# An antibody Fv on the loops, strands and helical face of a KTSC domain

The surface covered by this antibody Fv, on a KTSC domain-containing protein, combined polar loops, a patch of aromatic side chains on strands, and a helical face rich in hydrogen-bonding groups.

Target sequence: MQRLPVSSSNIASIGYDAQSETLEVEFLDGSVYQYFNVPSGTYEGLMAASSHGSYLNSHVKGTYQYQKL

Starting design: VH: EVKLLESGPGLVQPSQTLSLTCTVSGFSVTDYRMSWVRQPPGKGLEWIAAISSSGKTDYNSALKSRLSINRDTSKSQVFLKMNSLQTEDTAIYFCTRIENFEMSWYWGPGTMVTVSS VL: DIQMTQSPPSLSASLGDKVTITCQASQDIHIDLAWYQQKPGKAPRQLIRYASELMLGTPSRFSGSGSGRDFSFSISNVASEDIASYYCLQFDKLFTFGAGTKLEIK

Predicted structure:
């Protein structure tokens, strides 16, 4: 999955696949996580957020199943 | 077993350059974000620098002009260089490892640096 | 740059008390706040992340709350092992520690 770099103190890049509804997040420590069944509106909210890390924690983490790659 | 161990000169004079080394074992410095935090005696904690797994560096803005963070992955080491030392730079300097998903910090025991003429 | 104002700078409690420490950020940091415990001569230990989430191994008598700019940390049923200094850390824009709170048991 292609990811876009973001300006964040925590996250390095974010990618989204609308067909599979899969959100992919790379962190500054190099770890990568995939979140499943994520609506495109949530991805758009994440990309527009003033804090990507806070949005991820509040609206994604704990709401969607995930795996570490 | 994960270990972080700071080493440095102990005593340095004002205007000199500080060079600190963090030697790690039990993990690769490219698999984590590494950082430095200092604590003046009897005072609070101050974050000063970080280096990402990809090598991106970030610095405390008040200190940025005097700081450099680097690493040598083959030696399992992270370095901090601070120019133009002043007495206010006297502190314990901690090496830290950051796991970003959990926002989990692992700390070395720290090394004391005294800046005095 | 984000400044953190931590209060109080020190406090004294009896065993079994509930104590509360606050941190105020100079701007919205959402929930990007951690709490640390530091015993004399030791490196800090992380107790709480994302304002309210206990780290593995943190006793349940520790709690955190808040969002935006105003955050609280509480210890219920204070024990002698809680003698330490406590720091908040914002991680929304780089990193800023609060000035710390020294907890003493009387």
């Amino acid at each position: 999955m292609q990811r876009l770099p973001v300006s964040s103190s925590n996250i390095a890049s974010i990618g989204y696949d609308a067909q599979s509804e899969t959100l992919e997040v790379e962190f500054l420590d190099g770890s990568v996580y995939q979140y499943f069944n994520v609506p495109s509106g949530t991805y758009e909210g994440l990309m527009a957020a003033s804090s990507h890390g806070s949005y991820l924690n509040s609206h994604v983490k704990g709401t969607y199943q995930y795996q570490k790659l | 077993e994960v270990k972080l161990l700071e080493s440095g000169p102990g005593l340095v004079q004002p205007s000199q350059t500080l060079s600190l080394t963090c030697t790690v074992s039990g993990f690769s410095v490219t698999d984590y974000r590494m950082s430095w935090v200092r604590q003046p005696p009897g005072k609070g904690l101050e974050w000063i620098a970080a280096i990402s797994s990809s090598g991106k560096t970030d610095y405390n803005s008040a200190l940025k002009s005097r700081l450099s963070i680097n690493r040598d992955t083959s030696k399992s080491q992270v370095f901090l260089k601070m120019n133009s030392l002043q007495t206010e730079d006297t502190a314990i300097y901690f090496c830290t490892r950051i796991e970003n998903f959990e926002m989990s910090w692992y700390w070395g025991p720290g090394t004391m640096v005294t800046v005095s003429s | 740059d984000i400044q953190m104002t931590q209060s109080p700078p020190s406090l004294s409690a009896s065993l079994g008390d509930k104590v509360t420490i606050t941190c105020q950020a100079s701007q919205d940091i959402h929930i990007d706040l951690a709490w640390y415990q530091q015993k004399p001569g030791k490196a800090p230990r992380q107790l709480i992340r994302y304002a309210s989430e206990l780290m593995l191994g943190t006793p349940s008598r520790f709690s955190g709350s808040g969002s935006g700019r105003d955050f609280s940390f509480s210890i219920s049923n204070v024990a002698s092992e809680d003698i330490a200094s406590y720091y908040c850390l914002q991680f929304d824009k780089l990193f800023t520690f609060g000035a710390g709170t020294k907890l003493e048991i009387k």

Nothing was measured in the laboratory: all structures were predicted, and each effect was judged from those predictions. Antibody residues carry H: or L: for the heavy or light chain and are numbered sequentially along each; residues without a prefix belong to the target. Each round was built on, and compared with, the best design so far, called the reference.

## The aromatic patch and the helical face

Round 1 combined H:Phe101→Ala with L:Arg49→Met and left computed binding about level, so the starting design remained the reference. In CDR-H3, the phenyl ring had lain against Phe27, Tyr33 and Tyr66. Alanine lost Tyr66 but made a backbone hydrogen bond to Lys61, while methionine removed a positive framework charge near that lysine. Gains and losses may have cancelled.

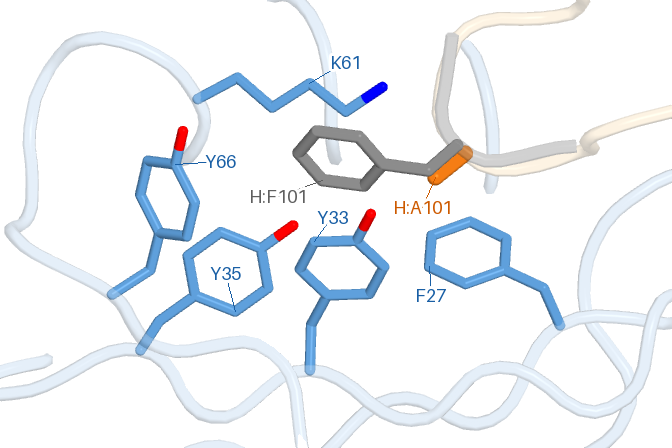
H:Phe101→Ala beside Phe27, Tyr33, Tyr66 and Lys61, with the old side chain gray, the new one orange and target residues blue. Dashes in these pictures mark polar contacts in a single prediction; a bond that most other predictions lack is treated as absent in the text.

Round 2, L:Tyr50→His with L:Leu94→Val, made no appreciable difference in silico and was set aside. The CDR-L2 tyrosine had rested against Asn57, which histidine only grazed, and valine lost a CDR-L3 backbone hydrogen bond to Ser9. New bonds to Ser54 and Lys61 elsewhere perhaps compensated.

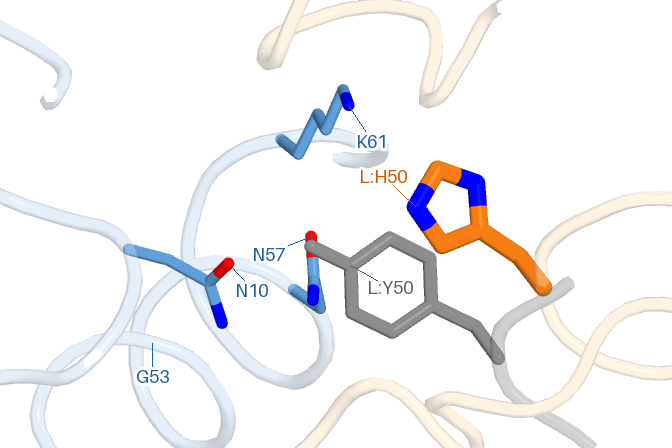
L:Tyr50→His near Asn57 and Lys61.

In round 3, H:Ser53→Gly with H:Phe101→Glu gave a poorer predicted binder, which was discarded. The model could not place it reliably on the target. The CDR-H2 serine had hydrogen-bonded to the backbone of Leu28 and Gly30, and glycine lacked its hydroxyl; glutamate brought a charge to the position facing the aromatic patch. Either could have been responsible.

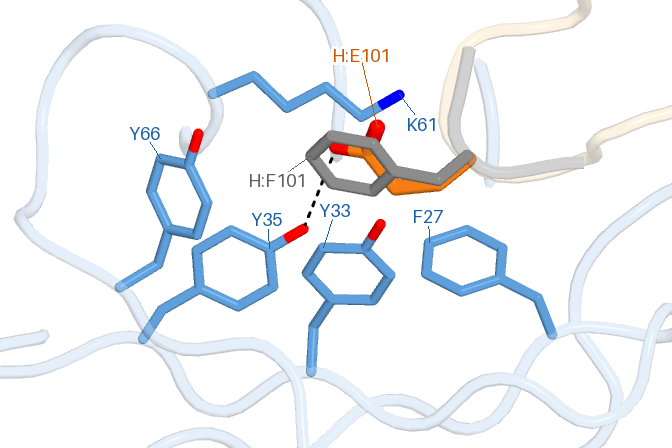
H:Phe101→Glu with Phe27, Tyr33 and Tyr66.

Round 4 paired L:Ile31→Thr with L:Tyr50→Trp. Computed binding went up, and this design became the reference. In CDR-L1, isoleucine had bonded to Ser54 through its backbone, whereas threonine used its hydroxyl. Tryptophan extended the tyrosine's Asn57 contact across Gly53 and Ser54 and added a hydrogen bond to Asn57. A broad ring plausibly suited the room left by a helical glycine, though neither substitution was tested alone.

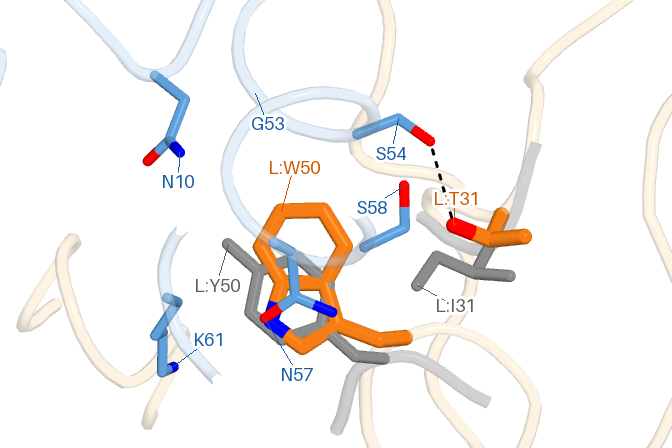
L:Tyr50→Trp and L:Ile31→Thr along Gly53, Ser54 and Asn57.

## The loops at Ser9 and Asp29

With H:Arg33→His in round 5, computed binding rose sharply, and the substitution entered the reference. The CDR-H1 histidine kept arginine's contacts with Leu28 and Asp29 but gave up its hydrogen bond to the Ser9 backbone. H:Glu99 also ceased to crowd the like-charged Asp29, although that had happened in round 1 without net benefit. A compact ring may have fitted better, but the contacts did not explain so large a gain.

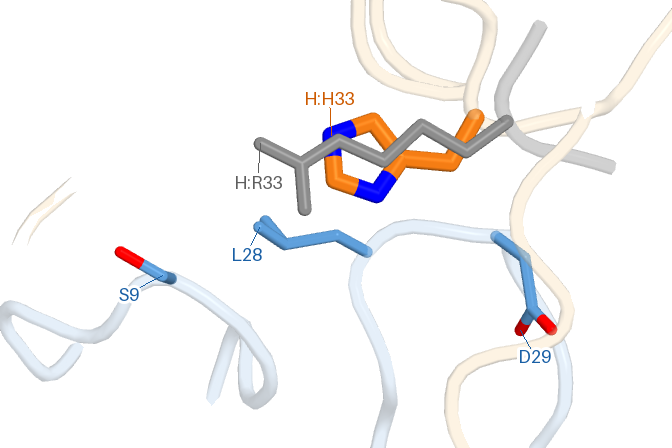
H:Arg33→His beside Ser9, Leu28 and Asp29.

Round 6 introduced L:Glu53→Ser and L:Phe91→Asn, which together underperformed in silico and were dropped. Serine lost the glutamate's hydrogen bond to Asn57, presumably for lack of reach, and H:Glu99 returned to the vicinity of Asp29. The CDR-L3 asparagine formed a backbone bond to Ser9, which phenylalanine had only brushed, but this apparently fell short of compensating.

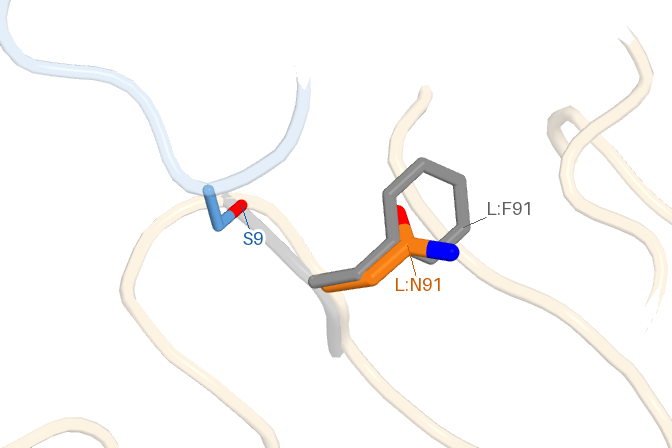
L:Phe91→Asn next to Ser9.

H:Asn100→Leu, in round 7, was predicted to destabilize the complex severely and was rejected. No dependable binding arrangement emerged. The CDR-H3 asparagine had nestled against Asn10, Phe27 and Asp29, hydrogen-bonding to Asn10 and to the Asp29 backbone. Leucine, similar in size but nonpolar, probably left those partners unsatisfied.

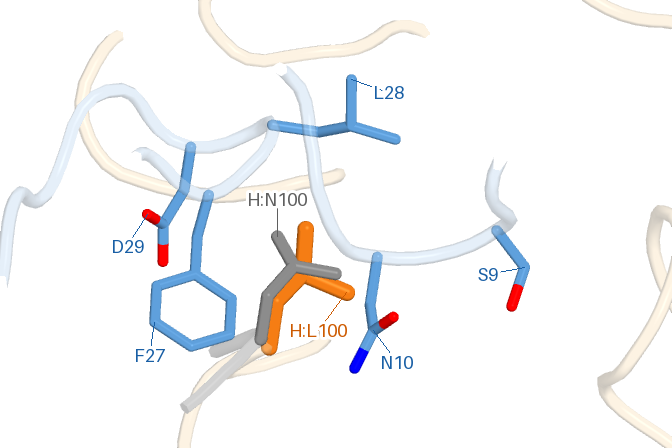
H:Asn100→Leu among Asn10, Phe27 and Asp29.

Round 8 tried H:Ile98→Thr; computed binding went down, and isoleucine stayed. Both residues merely skimmed Asp29, yet the hydrogen bonds from the H:Ser53 side chain to the Leu28 and Gly30 backbone disappeared. This suggested an indirect role, with the hydrophobic CDR-H3 side chain supporting the surrounding loops.

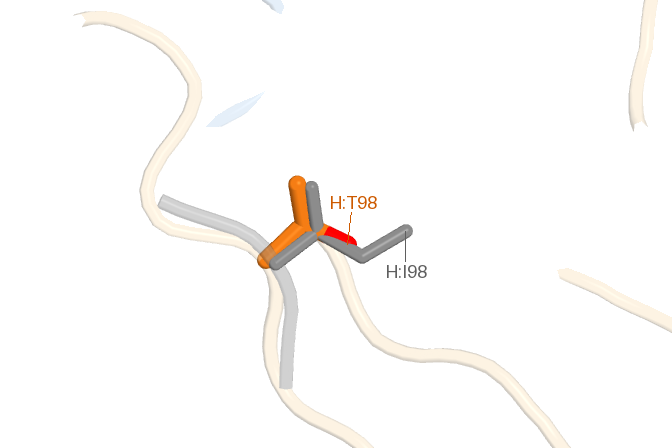
H:Ile98→Thr, with no target residue near enough to be drawn.

## CDR-H3 and the light chain's polar contacts

After H:Phe101→Tyr in round 9, the design was less likely to bind, by the model, and phenylalanine was retained. Tyrosine preserved the contacts with Phe27, Tyr33 and Lys61 but lost Tyr66. Since alanine had also lost Tyr66 without a net penalty, albeit in a paired change, the cost may have come from accommodating the added hydroxyl.

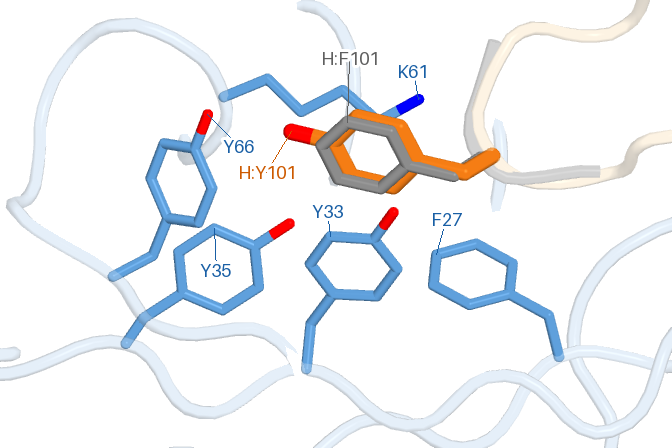
H:Phe101→Tyr facing Phe27, Tyr33, Lys61 and Tyr66.

Round 10 joined H:Asn100→Val to L:Thr31→Gln, producing a much poorer predicted binder that was not kept. Its placement on the target was uncertain. Valine could not reproduce the asparagine's side-chain hydrogen bonds, echoing leucine, but replacing the threonine that bonded to Ser54 may also have contributed.

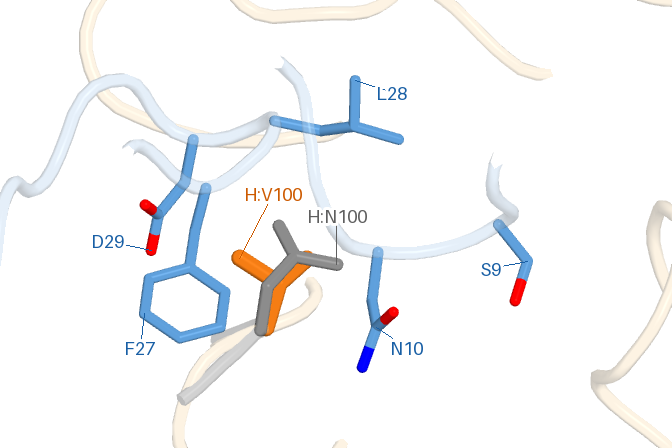
H:Asn100→Val near Asn10, Phe27 and Asp29.

In round 11, L:Asp32→Gln with L:Phe91→His lowered computed binding, leaving the reference as it was. Glutamine leaned against Ser54 instead of making the aspartate's hydrogen bond to Ser51, and the bonds from L:Thr31 to Ser54 and L:Glu53 to Asn57 vanished. Histidine gained a backbone bond to Ser9. The longer glutamine may have disturbed the polar network, although losing L:Phe91 had also accompanied the decline in round 6.

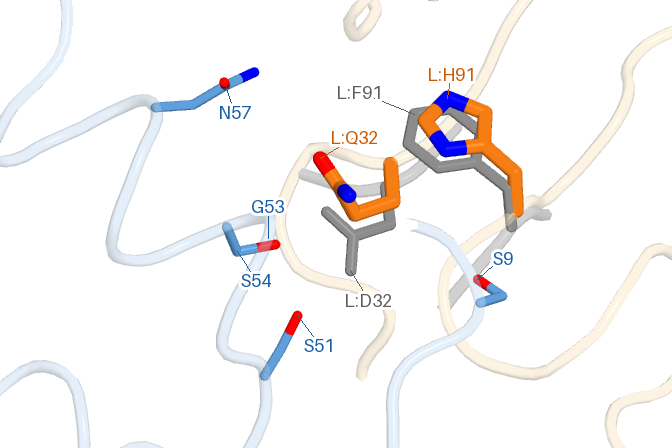
L:Asp32→Gln and L:Phe91→His with Ser9, Ser51 and Ser54.

H:Ile98→Ser, the substitution of round 12, underperformed by a wide margin in silico and was abandoned. Contact with Asp29 remained marginal, and a backbone bond to Ser9 simply passed from L:Leu94 to L:Phe91. These contacts offered little explanation, but the decline from isoleucine through threonine to serine fitted a need for hydrophobic bulk within the antibody.

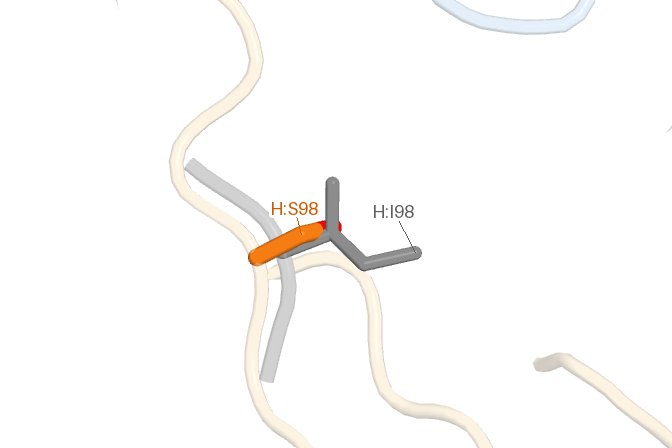
H:Ile98→Ser, shown without target residues because none lay close enough.

## The heavy-chain rim and the light-chain face

Round 13 brought together H:Tyr32→Gly and L:Asp92→Leu. The pair was predicted to stabilize the complex greatly and was adopted into the reference. The CDR-H1 glycine, like tyrosine, made only glancing contact. In CDR-L3, leucine exchanged the aspartate's hydrogen bond to Ser51 for packing against it and gained a backbone bond to Ser9, while L:Thr31 and L:Asp32 added bonds to Ser54. The light chain may have seated more closely, but credit could not be divided. The gain came despite H:Glu99 again approaching Asp29.

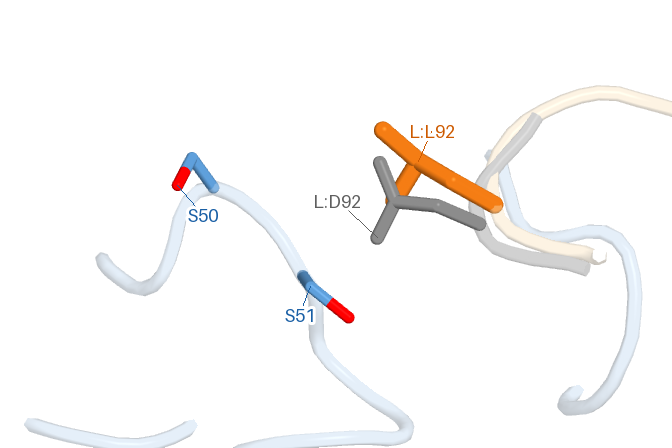
L:Asp92→Leu beside Ser50 and Ser51.

With H:Ser52→Ile and H:Ser53→His in round 14, computed binding held steady, and both serines stayed. Isoleucine met Leu28 as serine had. Histidine lost the hydroxyl's hydrogen bonds but lay against Asp29 and Gly30, and the backbone-to-backbone bond with Leu28 survived. That bond required no particular side chain, which may explain the tolerance.

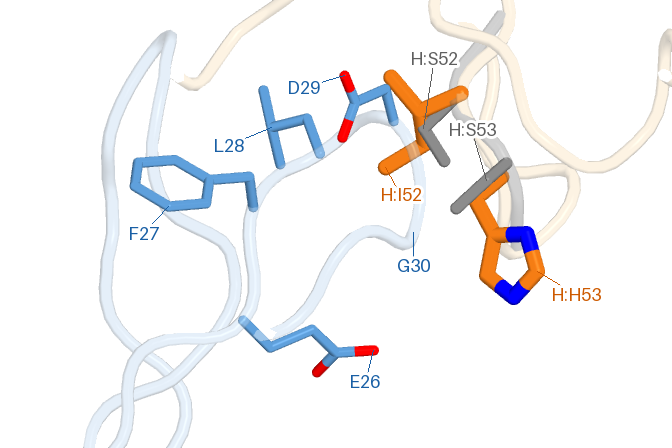
H:Ser53→His and H:Ser52→Ile along Leu28, Asp29 and Gly30.

Round 15, H:Asn100→Asp with L:Trp50→Tyr, yielded a comparable predicted binder that did not displace the reference. Aspartate kept the bonds to Asp29, despite their like charges, but lost the one to Asn10. Tyrosine formed its own bond to Asn10, while losing tryptophan's Ser54 contact and Asn57 bond. Unlike leucine and valine, aspartate retained asparagine's shape and polarity, which probably preserved the fit.

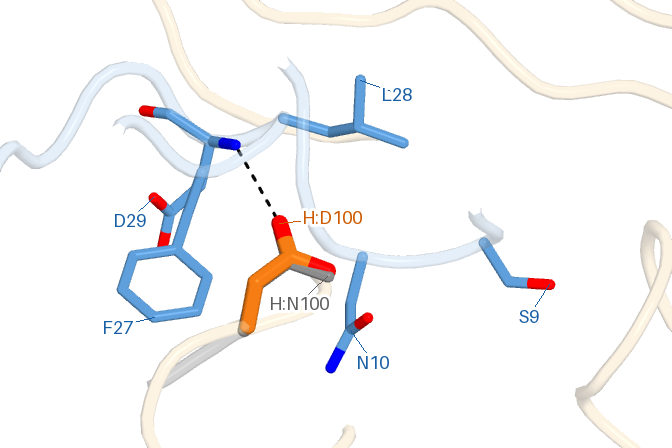
H:Asn100→Asp among Asn10, Phe27 and Asp29.

Round 16 made the substitution H:His33→Gln, which reduced computed binding and was not carried forward. Glutamine still touched Leu28 and Asp29, and H:Gly32 gained a backbone bond to Asp29, but the H:Ser53 side chain lost its bonds to Leu28 and Gly30. As with arginine, a flexible chain seemed to serve this site less well than histidine's ring.

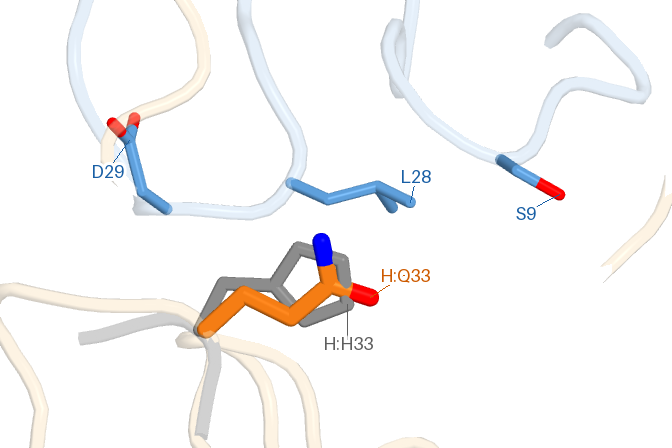
H:His33→Gln next to Leu28 and Asp29.

In round 17, H:Asp31→Tyr with H:Ile98→Leu performed on a par with the reference in silico and was not adopted. The CDR-H1 tyrosine reached Gly30, where aspartate had only skirted Asp29. H:Asn100 gained a bond to the Asn10 backbone, and L:Leu92 lost its bond to Ser9. Leucine stayed as peripheral as isoleucine, and its tolerance agreed with a need for hydrophobic bulk.

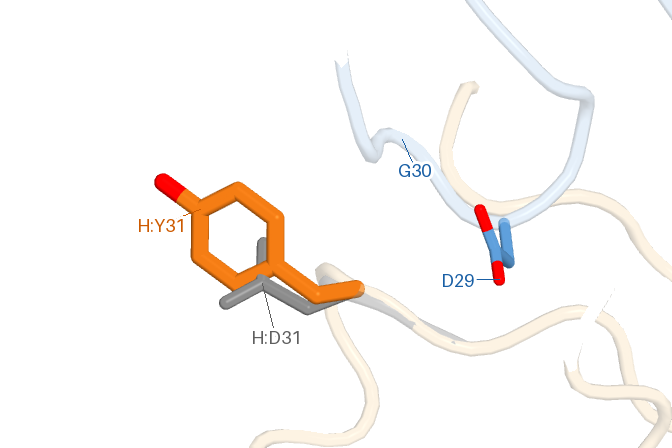
H:Asp31→Tyr near Asp29 and Gly30.

Round 18 combined H:His33→Trp with L:Trp50→Leu. The design was far less likely to bind, by the model, and was rejected. No trustworthy complex was predicted. Tryptophan may have been too large against Leu28 and Asp29, while leucine lacked the ring and hydrogen-bond donor that had served Gly53, Ser54 and Asn57; their effects could not be separated.

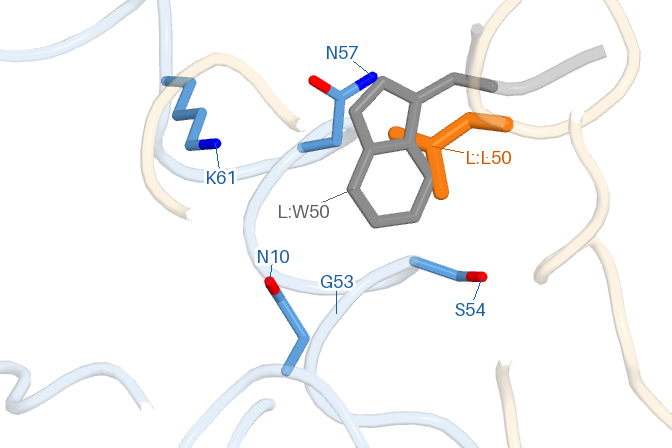
L:Trp50→Leu facing Gly53, Ser54 and Asn57.

## The whole interface

The best design was that of round 13, a far better predicted binder than the start, with a confidently modelled interface. It carried H:Tyr32→Gly, H:Arg33→His, L:Ile31→Thr, L:Tyr50→Trp and L:Asp92→Leu.

Final design: VH: EVKLLESGPGLVQPSQTLSLTCTVSGFSVTDGHMSWVRQPPGKGLEWIAAISSSGKTDYNSALKSRLSINRDTSKSQVFLKMNSLQTEDTAIYFCTRIENFEMSWYWGPGTMVTVSS VL: DIQMTQSPPSLSASLGDKVTITCQASQDIHTDLAWYQQKPGKAPRQLIRWASELMLGTPSRFSGSGSGRDFSFSISNVASEDIASYYCLQFLKLFTFGAGTKLEIK

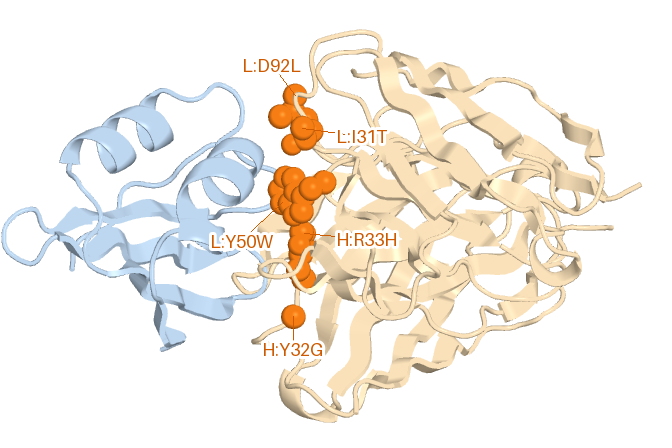
The whole final complex, with the target pale blue, the binder pale orange and side chains that differ from the start as orange spheres.

At the loops bearing Asn10 and Asp29, the predictions favored a short polar side chain at H:100, asparagine or possibly aspartate, and histidine at H:33, alongside the backbone pairing of H:53 with Leu28. They preferred phenylalanine over tyrosine at H:101 against the aromatic patch, and isoleucine or leucine at H:98, largely out of the target's reach.

Along the helical face and neighboring loop, the favored designs combined an aromatic ring at L:50 with hydrogen-bonding side chains at L:Thr31, L:Asp32 and L:Glu53. Leucine at L:92 and glycine at H:32 were favored as a pair.

The predictions argued most clearly against nonpolar residues at H:100, small polar residues at H:98, and arginine or glutamine at H:33. On the weaker evidence of paired substitutions, they also discouraged glutamate at H:101, tryptophan at H:33, leucine at L:50, and replacing L:Phe91 with a polar residue.